Scientist: The target is a bacterial HD domain-containing protein.

Its sequence: MKEHINQFIAEVTKAARNPRFKHHSWYVDYHLKIVEKIAISLCRKYPAANRSVVLLLVWLHDYGKMVDYEHQHEATITFGREKLAKIGFKPAMIDQALEYVKIIDNHGRGDLAQAPIEVKIVSSADGAAHLIGPFYAVYWYENPQKSICEIMAGNRKKADMEWKEKIVLPEVKKEFKKRYEFILEQNGYGRIISFKN

The starting minibinder: MSDSSSEEDDEKLQKVLKILVEAGFDQEEAYFVINMLQLLKRSGLFTEEVVEAVIIQLSKNVGPDVLEKARDILEEMVS

A model of the two together, with the target as the first chain:
């Protein structure tokens, strides 16, 4: 189990750092590793959570981006299944992990409030990771064809979706509330008094 | 967690802000630009590619003389 997960993490890391991947310069270090850190910390608070399942979900849920960015959700299911089987994960574990990924992708069946604890942990960690890292700045420079006004509006919409839909654990909401409010302020509302202060 | 390199970068970004605002760039958008550049620098993601993308985006609103001044300062921050 642990050795299979470590092998999958290594393969996702290699795929995510490949120059063909749109976000190769930052995705591992400023998204996936941050999600992992938050999710593992949450496992300590939720001892009923299967830590191996949480860790697998962190590295699986966006796998399709590295394979077929335009069809990433389908690619995660199809090529994630193939990759996990090739590594040697048992079919029951593969089925469970992919069912959980469908829920995380916010168009799965059922409310996140009623989801397995592992799903709540990873969804909350994924949402929170966007509030820590340079995600909104990276979105800006990766889209130089968009106006600054369009970028700021898109960032506010993204932050609202992360906050309202993905972060479902109360302690994560409490911990990240000020960061969420600051991101909204930076992207169109609120006054910046001085960069020196 | 003070950092003297960060203070020098903050001073350079204040100069860029002043250049943009004096050239008529929208003040709220100028603050967004400065905040995002600061975040990219602190994250270790401030590269030549970032400078080029930023200059392309700013060129929609200000002339080449202003852009060259801003570019010169931003290039000093690449390291």
């Amino acid at each position: 189990m642990k050795e299979h997960i470590n092998q999958f993490i290594a393969e996702v890391t290699k795929a995510a750092r490949n120059p063909r991947f749109k976000h190769h310069s930052w995705y591992v270090d400023y998204h996936l590793k941050i999600v992992e850190k938050i999710a593992i910390s949450l496992c300590r608070k939720y001892p009923a959570a299967n830590r191996s399942v949480v860790l697998l979900l962190v590295w699986l849920h966006d796998y399709g981006k590295m394979v077929d960015y335009e069809h990433q959700h389908e690619a995660t299911i199809t090529f994630g299944r193939e990759k996990l089987a090739k590594i040697g994960f048992k079919p029951a574990m593969i089925d469970q992990a992919l069912e959980y990924v469908k829920i995380i992708d916010n168009h799965g069946r059922g409310d996140l409030a009623q989801a397995p604890i592992e799903v709540k942990i990873v969804s909350s960690a994924d949402g929170a990771a966007h509030l820590i890292g340079p995600f909104y700045a990276v979105y800006w420079y990766e889209n130089p064809q968009k106006s600054i006004c369009e970028i700021m509006a898109g960032n506010r919409k993204k932050a609202d979706m992360e906050w309202k839909e993905k972060i479902v654990l109360p302690e994560v909401k409490k911990e990240f509330k000020k960061r969420y409010e600051f991101i909204l302020e930076q992207n169109g509302y609120g006054r910046i008094i001085s960069f020196k202060n | 967690m003070s950092d003297s390199s960060s203070e020098e970068d903050d001073e350079k970004l204040q100069k860029v802000l002043k250049i943009l605002v004096e050239a008529g760039f929208d003040q709220e958008e100028a603050y967004f630009v400065i905040n995002m550049l600061q975040l990219l620098k602190r994250s270790g993601l401030f590269t030549e590619e970032v400078v080029e993308a930023v200059i392309i985006q700013l060129s929609k609103n200000v002339g080449p003389d202003v852009l060259e001044k801003a570019r010169d300062i931003l290039e000093e921050m690449v390291s």

All the structures and binding outcomes here are computed predictions, not measurements.

What happens with E to D at position 28, L to A at position 39 and V to I at position 54 of the binder?

Colleague: Predicted affinity rises, and this candidate becomes the parent. Binder positions 28 and 39 now only graze the target, while I54 still rests on target W140. Binder Q57 loses its hydrogen bond to W140, but Y31 gains packing on target E185 and Q186, and binder N35 hydrogen-bonds to Q186. Those new contacts may explain the gain, though no single substitution can be credited.

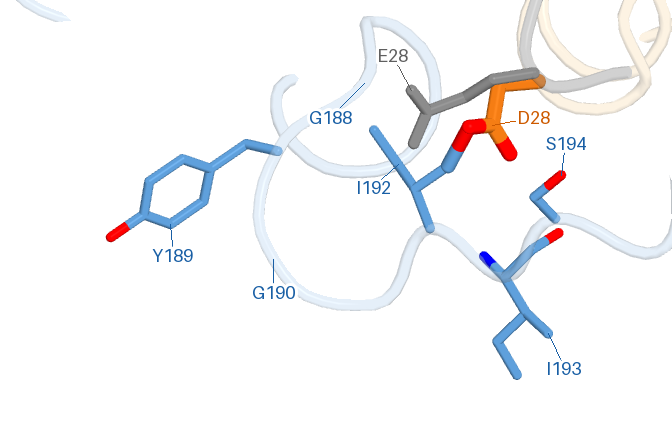
E to D at position 28, with the old side chain gray, the new one orange and target residues, including G188, I192 and I193, blue. These views use one predicted model apiece and draw its polar contacts as dashes; only those that persist from model to model count as bonds in the text.

Scientist: And L to M at position 20, in the first helix?

Colleague: Predicted affinity falls. Binder L20 has no steady target contact, and methionine only brushes target I148. Some packing appears elsewhere, but binder Y31 and N35 lose their hold on the target's E185 and Q186 patch, which may be the cost.

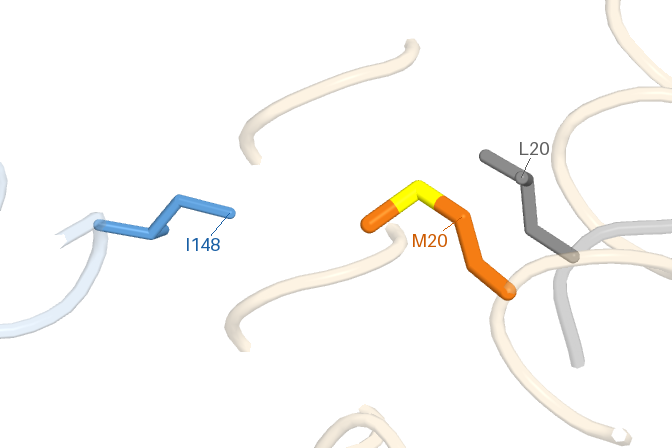
L to M at position 20, with target I148.

Scientist: What about D to P at position 26, Q to E at 27, D to P at 28 and S to T at 43?

Colleague: That gives a predicted loss. Binder T43 keeps serine's packing on target Y30 and P134 and the backbone hydrogen bond to Y30. The other three positions make little contact before or after. Binder Q57 regains its bond to target W140, but the Y31 and N35 contacts disappear again. The prolines might disturb the start of the second helix.

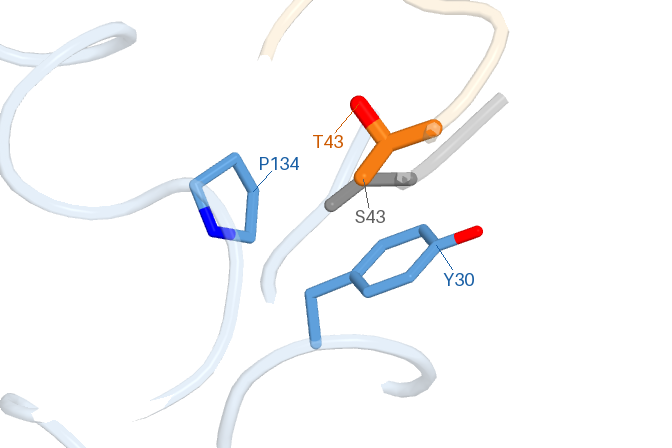
S to T at position 43, with target Y30 and P134.

Scientist: How does the parent take D to Q at position 26, L to Y at 37 and L to F at 40?

Colleague: Predicted affinity is far lower. Binder position 26 stays off the target. F40 adds target V138 to leucine's contacts with A137 and Y141, but Y37 loses the packing that L37 has on target W140. Two aromatic rings may be too bulky beside the target's own.

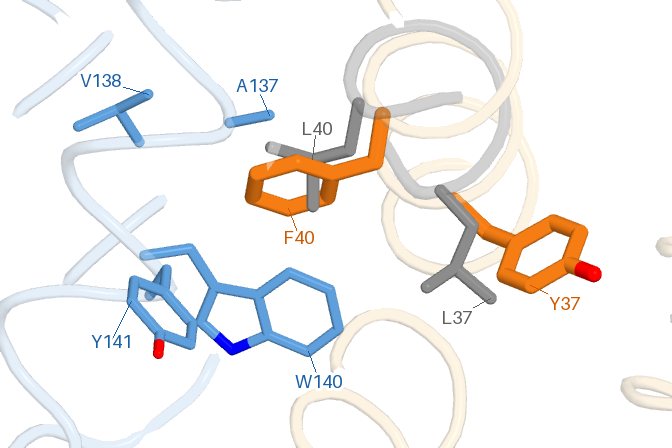
L to F at position 40 and L to Y at 37, with target A137, V138, W140 and Y141.

Scientist: Suppose the only substitution is L to I at position 40.

Colleague: Predicted affinity is higher, making this the new parent. Isoleucine keeps target A137 and Y141 and also reaches W140. It is the same size as leucine but branches nearer the backbone, a shape that seems to fit better here. Binder D28, A53 and I56 gain packing on target R191, Y141 and P144 respectively, though binder K60 loses a hydrogen bond to P144's backbone.

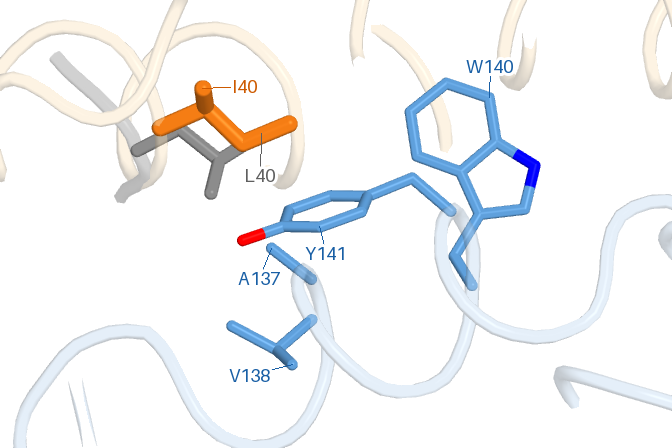
L to I at position 40, with target A137, V138, W140 and Y141.

Scientist: What follows from D to Q at position 26, L to I at 45 and I to V at 54?

Colleague: A large predicted loss, with the binder shifting on the target. Binder Q26 has no steady contact and V54 still meets target W140, while loop residue 45 trades target W26 for Y30 and keeps P134. Binder D28 loses its salt bridge to target R191, and binder F25 leaves target I148. The altered loop packing could drive the shift, but it isn't tested alone.

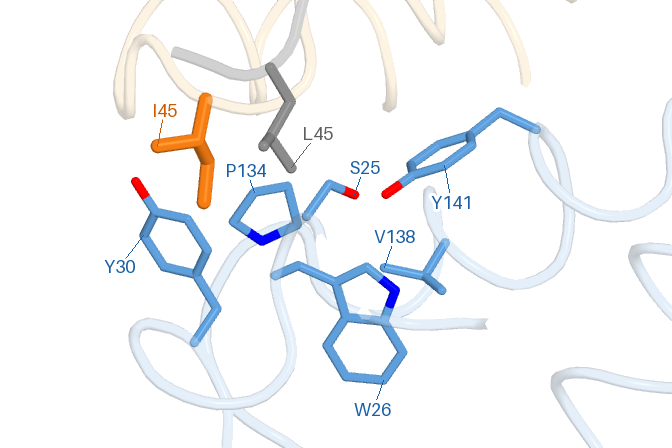
L to I at position 45, with target W26, Y30 and P134.

Scientist: And M to Q at position 36, by itself?

Colleague: Predicted affinity falls sharply. Binder M36 lies against target Y136, A137, W140 and Q186, and glutamine keeps only W140. The binder shifts, losing its D28 salt bridge and the packing of L37 on target W140. Glutamine has a similar length, but its amide needs hydrogen-bond partners, so this largely nonpolar site probably suits methionine better.

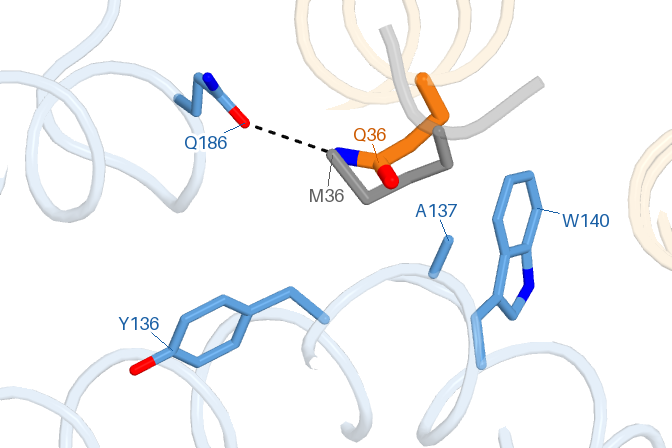
M to Q at position 36, with target Y136, A137, W140 and Q186.

Scientist: What comes of I to P at position 40, L to Y at 45 and I to Q at 54?

Colleague: Predicted affinity is much lower, and the binder has no reliable placement, so new contacts can't be read. In the parent, these residues cover target W26, P134, A137, W140 and Y141. Proline tends to break a helix, and glutamine puts a polar group where isoleucine meets tryptophan. Either could contribute.

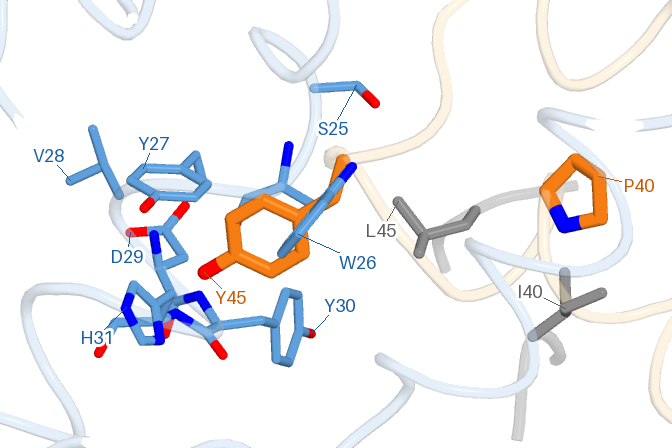
L to Y at position 45 and I to P at 40, overlaid on the parent's pose, with target W26 and Y30.

Scientist: How about E to R at position 29, N to D at 35 and L to T at 45?

Colleague: The predicted loss is large, and how this candidate would sit is uncertain. The parent's E29 packs on target I148, its N35 hydrogen-bonds to target Q186, and its L45 touches target W26 and P134. Reversing one charge, adding another near target E185 and shrinking a hydrophobic side chain are all possible causes.

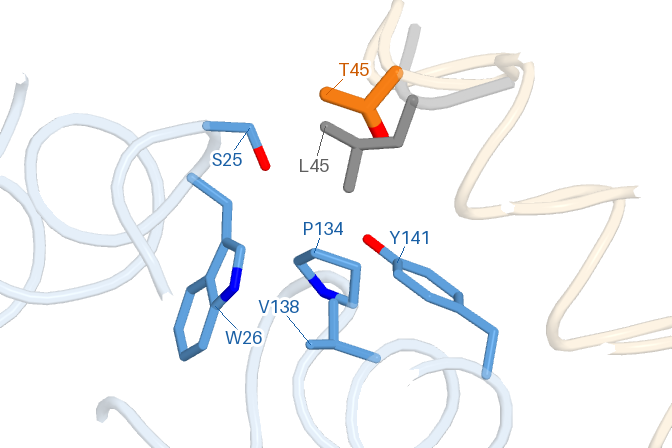
L to T at position 45, overlaid on the parent's pose, with target W26, P134 and Y141.

Scientist: What does A to S at position 53 do?

Colleague: Predicted affinity is about the same, so the parent stays. Serine keeps alanine's packing on target Y141 and adds a hydrogen bond to its backbone. That bond may only repay the cost of taking the hydroxyl out of water.

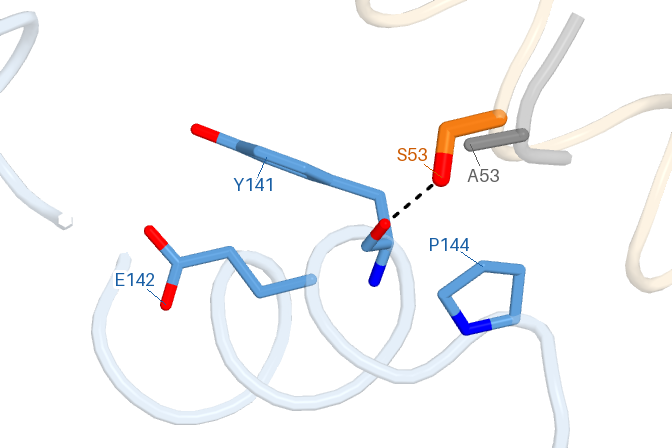
A to S at position 53, with target Y141, E142 and P144.

Scientist: And Q to E at position 27, A to T at 39, A to S at 53 and Q to N at 57 together?

Colleague: There is a predicted gain, and all four carry forward in the new parent. Binder T39 packs against target P134 and A137, which alanine hardly reaches. Binder N57 gives up target I148 but keeps the hydrogen bonds to W140 and the K146 backbone, adding one to the P144 backbone. Binder S53 again bonds to target Y141, and position 27 trades packing on target S194 for a faint touch on R191. Since S53 alone is neutral, the gain probably needs at least one of the others.

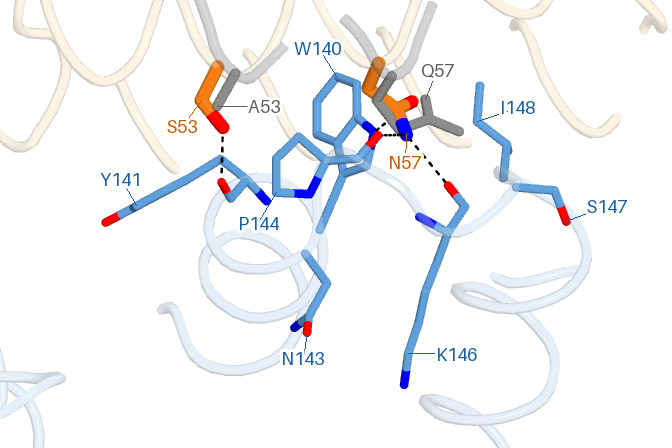
Q to N at position 57 and A to S at 53, with target W140, Y141, P144 and K146.

Scientist: What happens with D to A at position 28, G to P at 44, N to D at 57 and L to A at 58?

Colleague: Predicted affinity drops steeply, and no dependable binding arrangement emerges. Binder A28 cannot form the salt bridge to target R191, and D57 lacks the amide that can donate hydrogen bonds to the target's backbone carbonyls. Binder G44 and L58 scarcely meet the target, but replacing them might strain the binder's loop or loosen its fold.

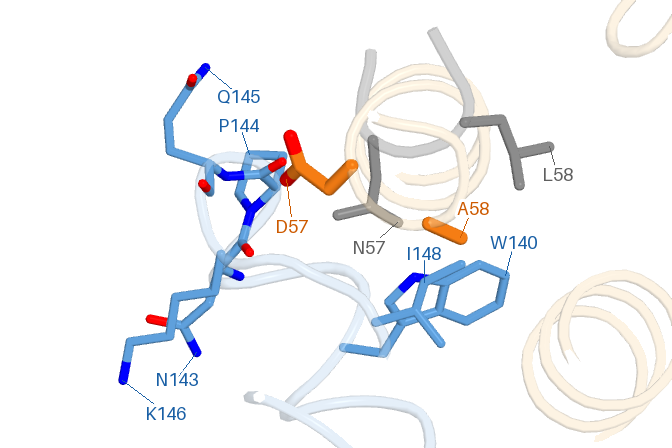
N to D at position 57 and L to A at 58, overlaid on the parent's pose, with target W140, P144 and K146.

Scientist: And E to L at position 29?

Colleague: Predicted affinity is essentially unchanged, and the parent is kept. Both side chains pack on target I148, so that contact apparently needs no charge. Binder E27 gains a salt bridge to target R191 and the third helix adds some packing, while binder F25 loses target I148.

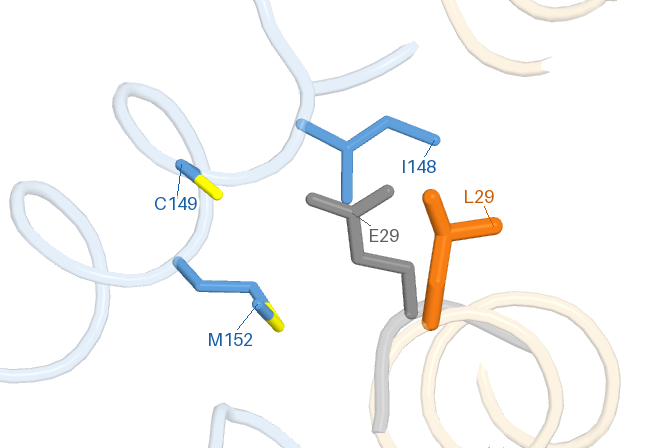
E to L at position 29, with target I148, C149 and M152.

Scientist: What about T to E at position 39?

Colleague: Predicted affinity holds roughly level, so threonine stays. Glutamate packs on the same target residues, P134 and A137, presumably through its carbon stem, and binder S53 picks up target P144. The position seems to tolerate a negative charge without benefiting.

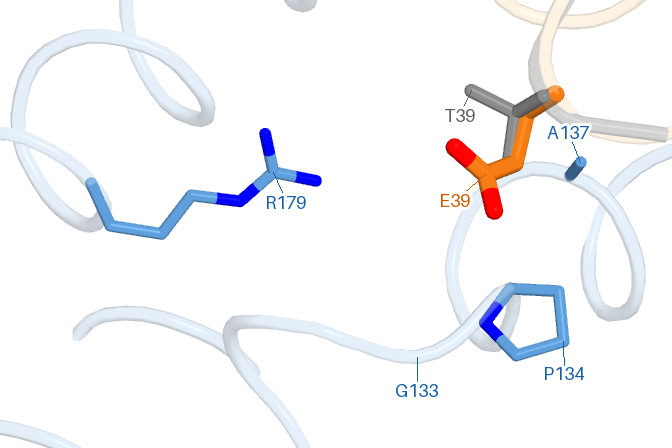
T to E at position 39, with target P134, A137 and R179.

Scientist: How do D to E at position 28, N to K at 57, L to K at 58 and K to M at 60 fare?

Colleague: Predicted affinity is far lower, with no trustworthy model of the complex. In the parent, D28 pairs with target R191, while N57 and K60 hydrogen-bond to the backbone of the target's P144 to K146 loop. Methionine cannot replace lysine's side-chain bond, and the new lysines bring positive charge near target W140 and I148. Their separate effects are unknown.

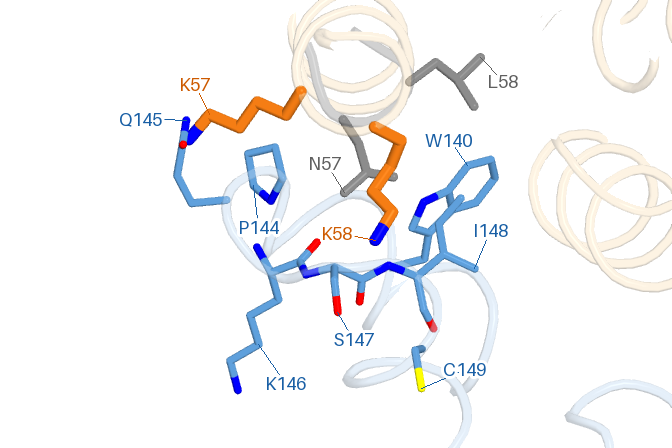
L to K at position 58 and N to K at 57, overlaid on the parent's pose, with target W140, K146 and I148.

Scientist: And Y to N at position 31, S to Y at 43 and L to Y at 45?

Colleague: Predicted affinity falls. Binder Y43 keeps serine's contacts and adds target G133 and a hydrogen bond to the I132 backbone, while binder Y45 trades target P134 for S25. However, binder N31 loses tyrosine's packing on target E185, Q186 and R191, and binder N35 lets go of Q186. Losing that patch may outweigh the additions.

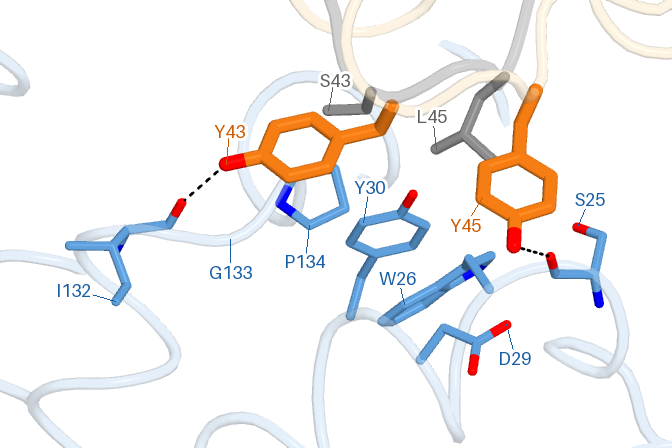
L to Y at position 45 and S to Y at 43, with target W26, Y30, I132 and P134.

Scientist: What results from F to Y at position 32, I to A at 40 and V to L at 50?

Colleague: A large predicted loss, with the binder's placement unresolved. The parent's F32 nestles among target W140, I148, I151, M152 and N187, where a hydroxyl may be hard to accommodate. Alanine removes most of binder I40's packing surface, and leucine adds bulk where binder V50 meets target Y141. Any of these could be responsible.

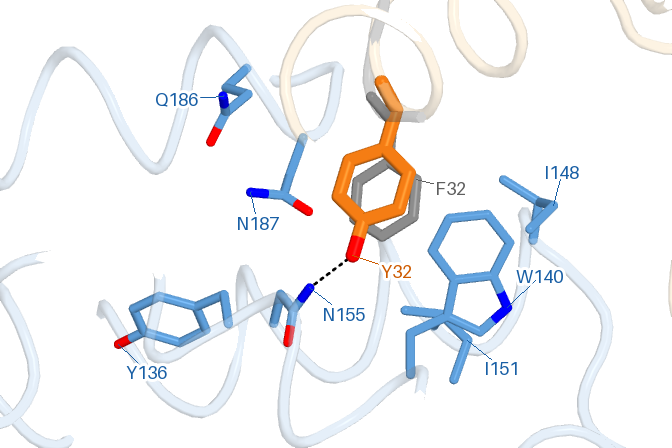
F to Y at position 32, overlaid on the parent's pose, with target W140, I148, I151 and N187.

Scientist: Which design is best overall?

Colleague: The current parent, with a confidently modelled interface and far higher predicted affinity than the start. It differs by E27, D28, T39, I40, S53, I54 and N57.

Its sequence: MSDSSSEEDDEKLQKVLKILVEAGFDEDEAYFVINMLQTIKRSGLFTEEVVESIIINLSKNVGPDVLEKARDILEEMVS

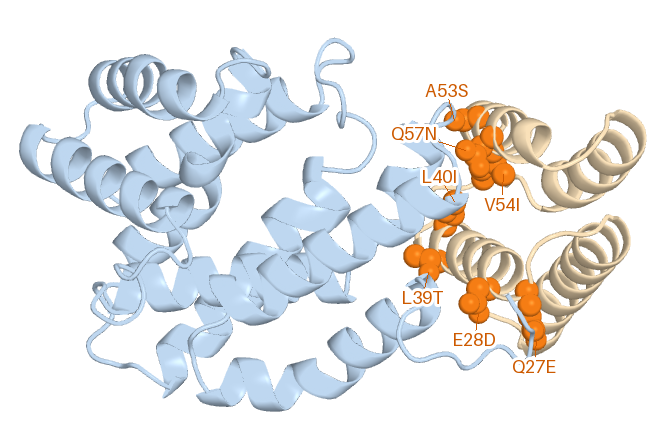
The final complex, with the target pale blue, the binder pale orange and the side chains that differ from the start as orange spheres.

Scientist: So what does this target want from a binder?

Colleague: The predictions favor a hydrophobic face around target A137, W140, Y141 and I148, supplied by binder F32, V33, M36, L37, I40, V50 and I54, with L45 reaching target W26, Y30 and P134. Single substitutions give the clearest evidence: methionine over glutamine at 36, and isoleucine over leucine at 40.

Around that face, they favor an acid at binder position 28 for target R191, an aromatic ring at 31 and an amide at 35 for the target's Q186 patch, and hydrogen-bond donors at 57 and 60 for the backbone of its P144 to K146 loop. Binder positions 29, 39 and 53 tolerate some variation.

They disfavor polar groups or extra bulk in the hydrophobic face, prolines in or beside the second helix, charged replacements for binder N57, and changes that dislodge binder Y31 and N35. Most of those warnings rest on combined substitutions, so they are less certain.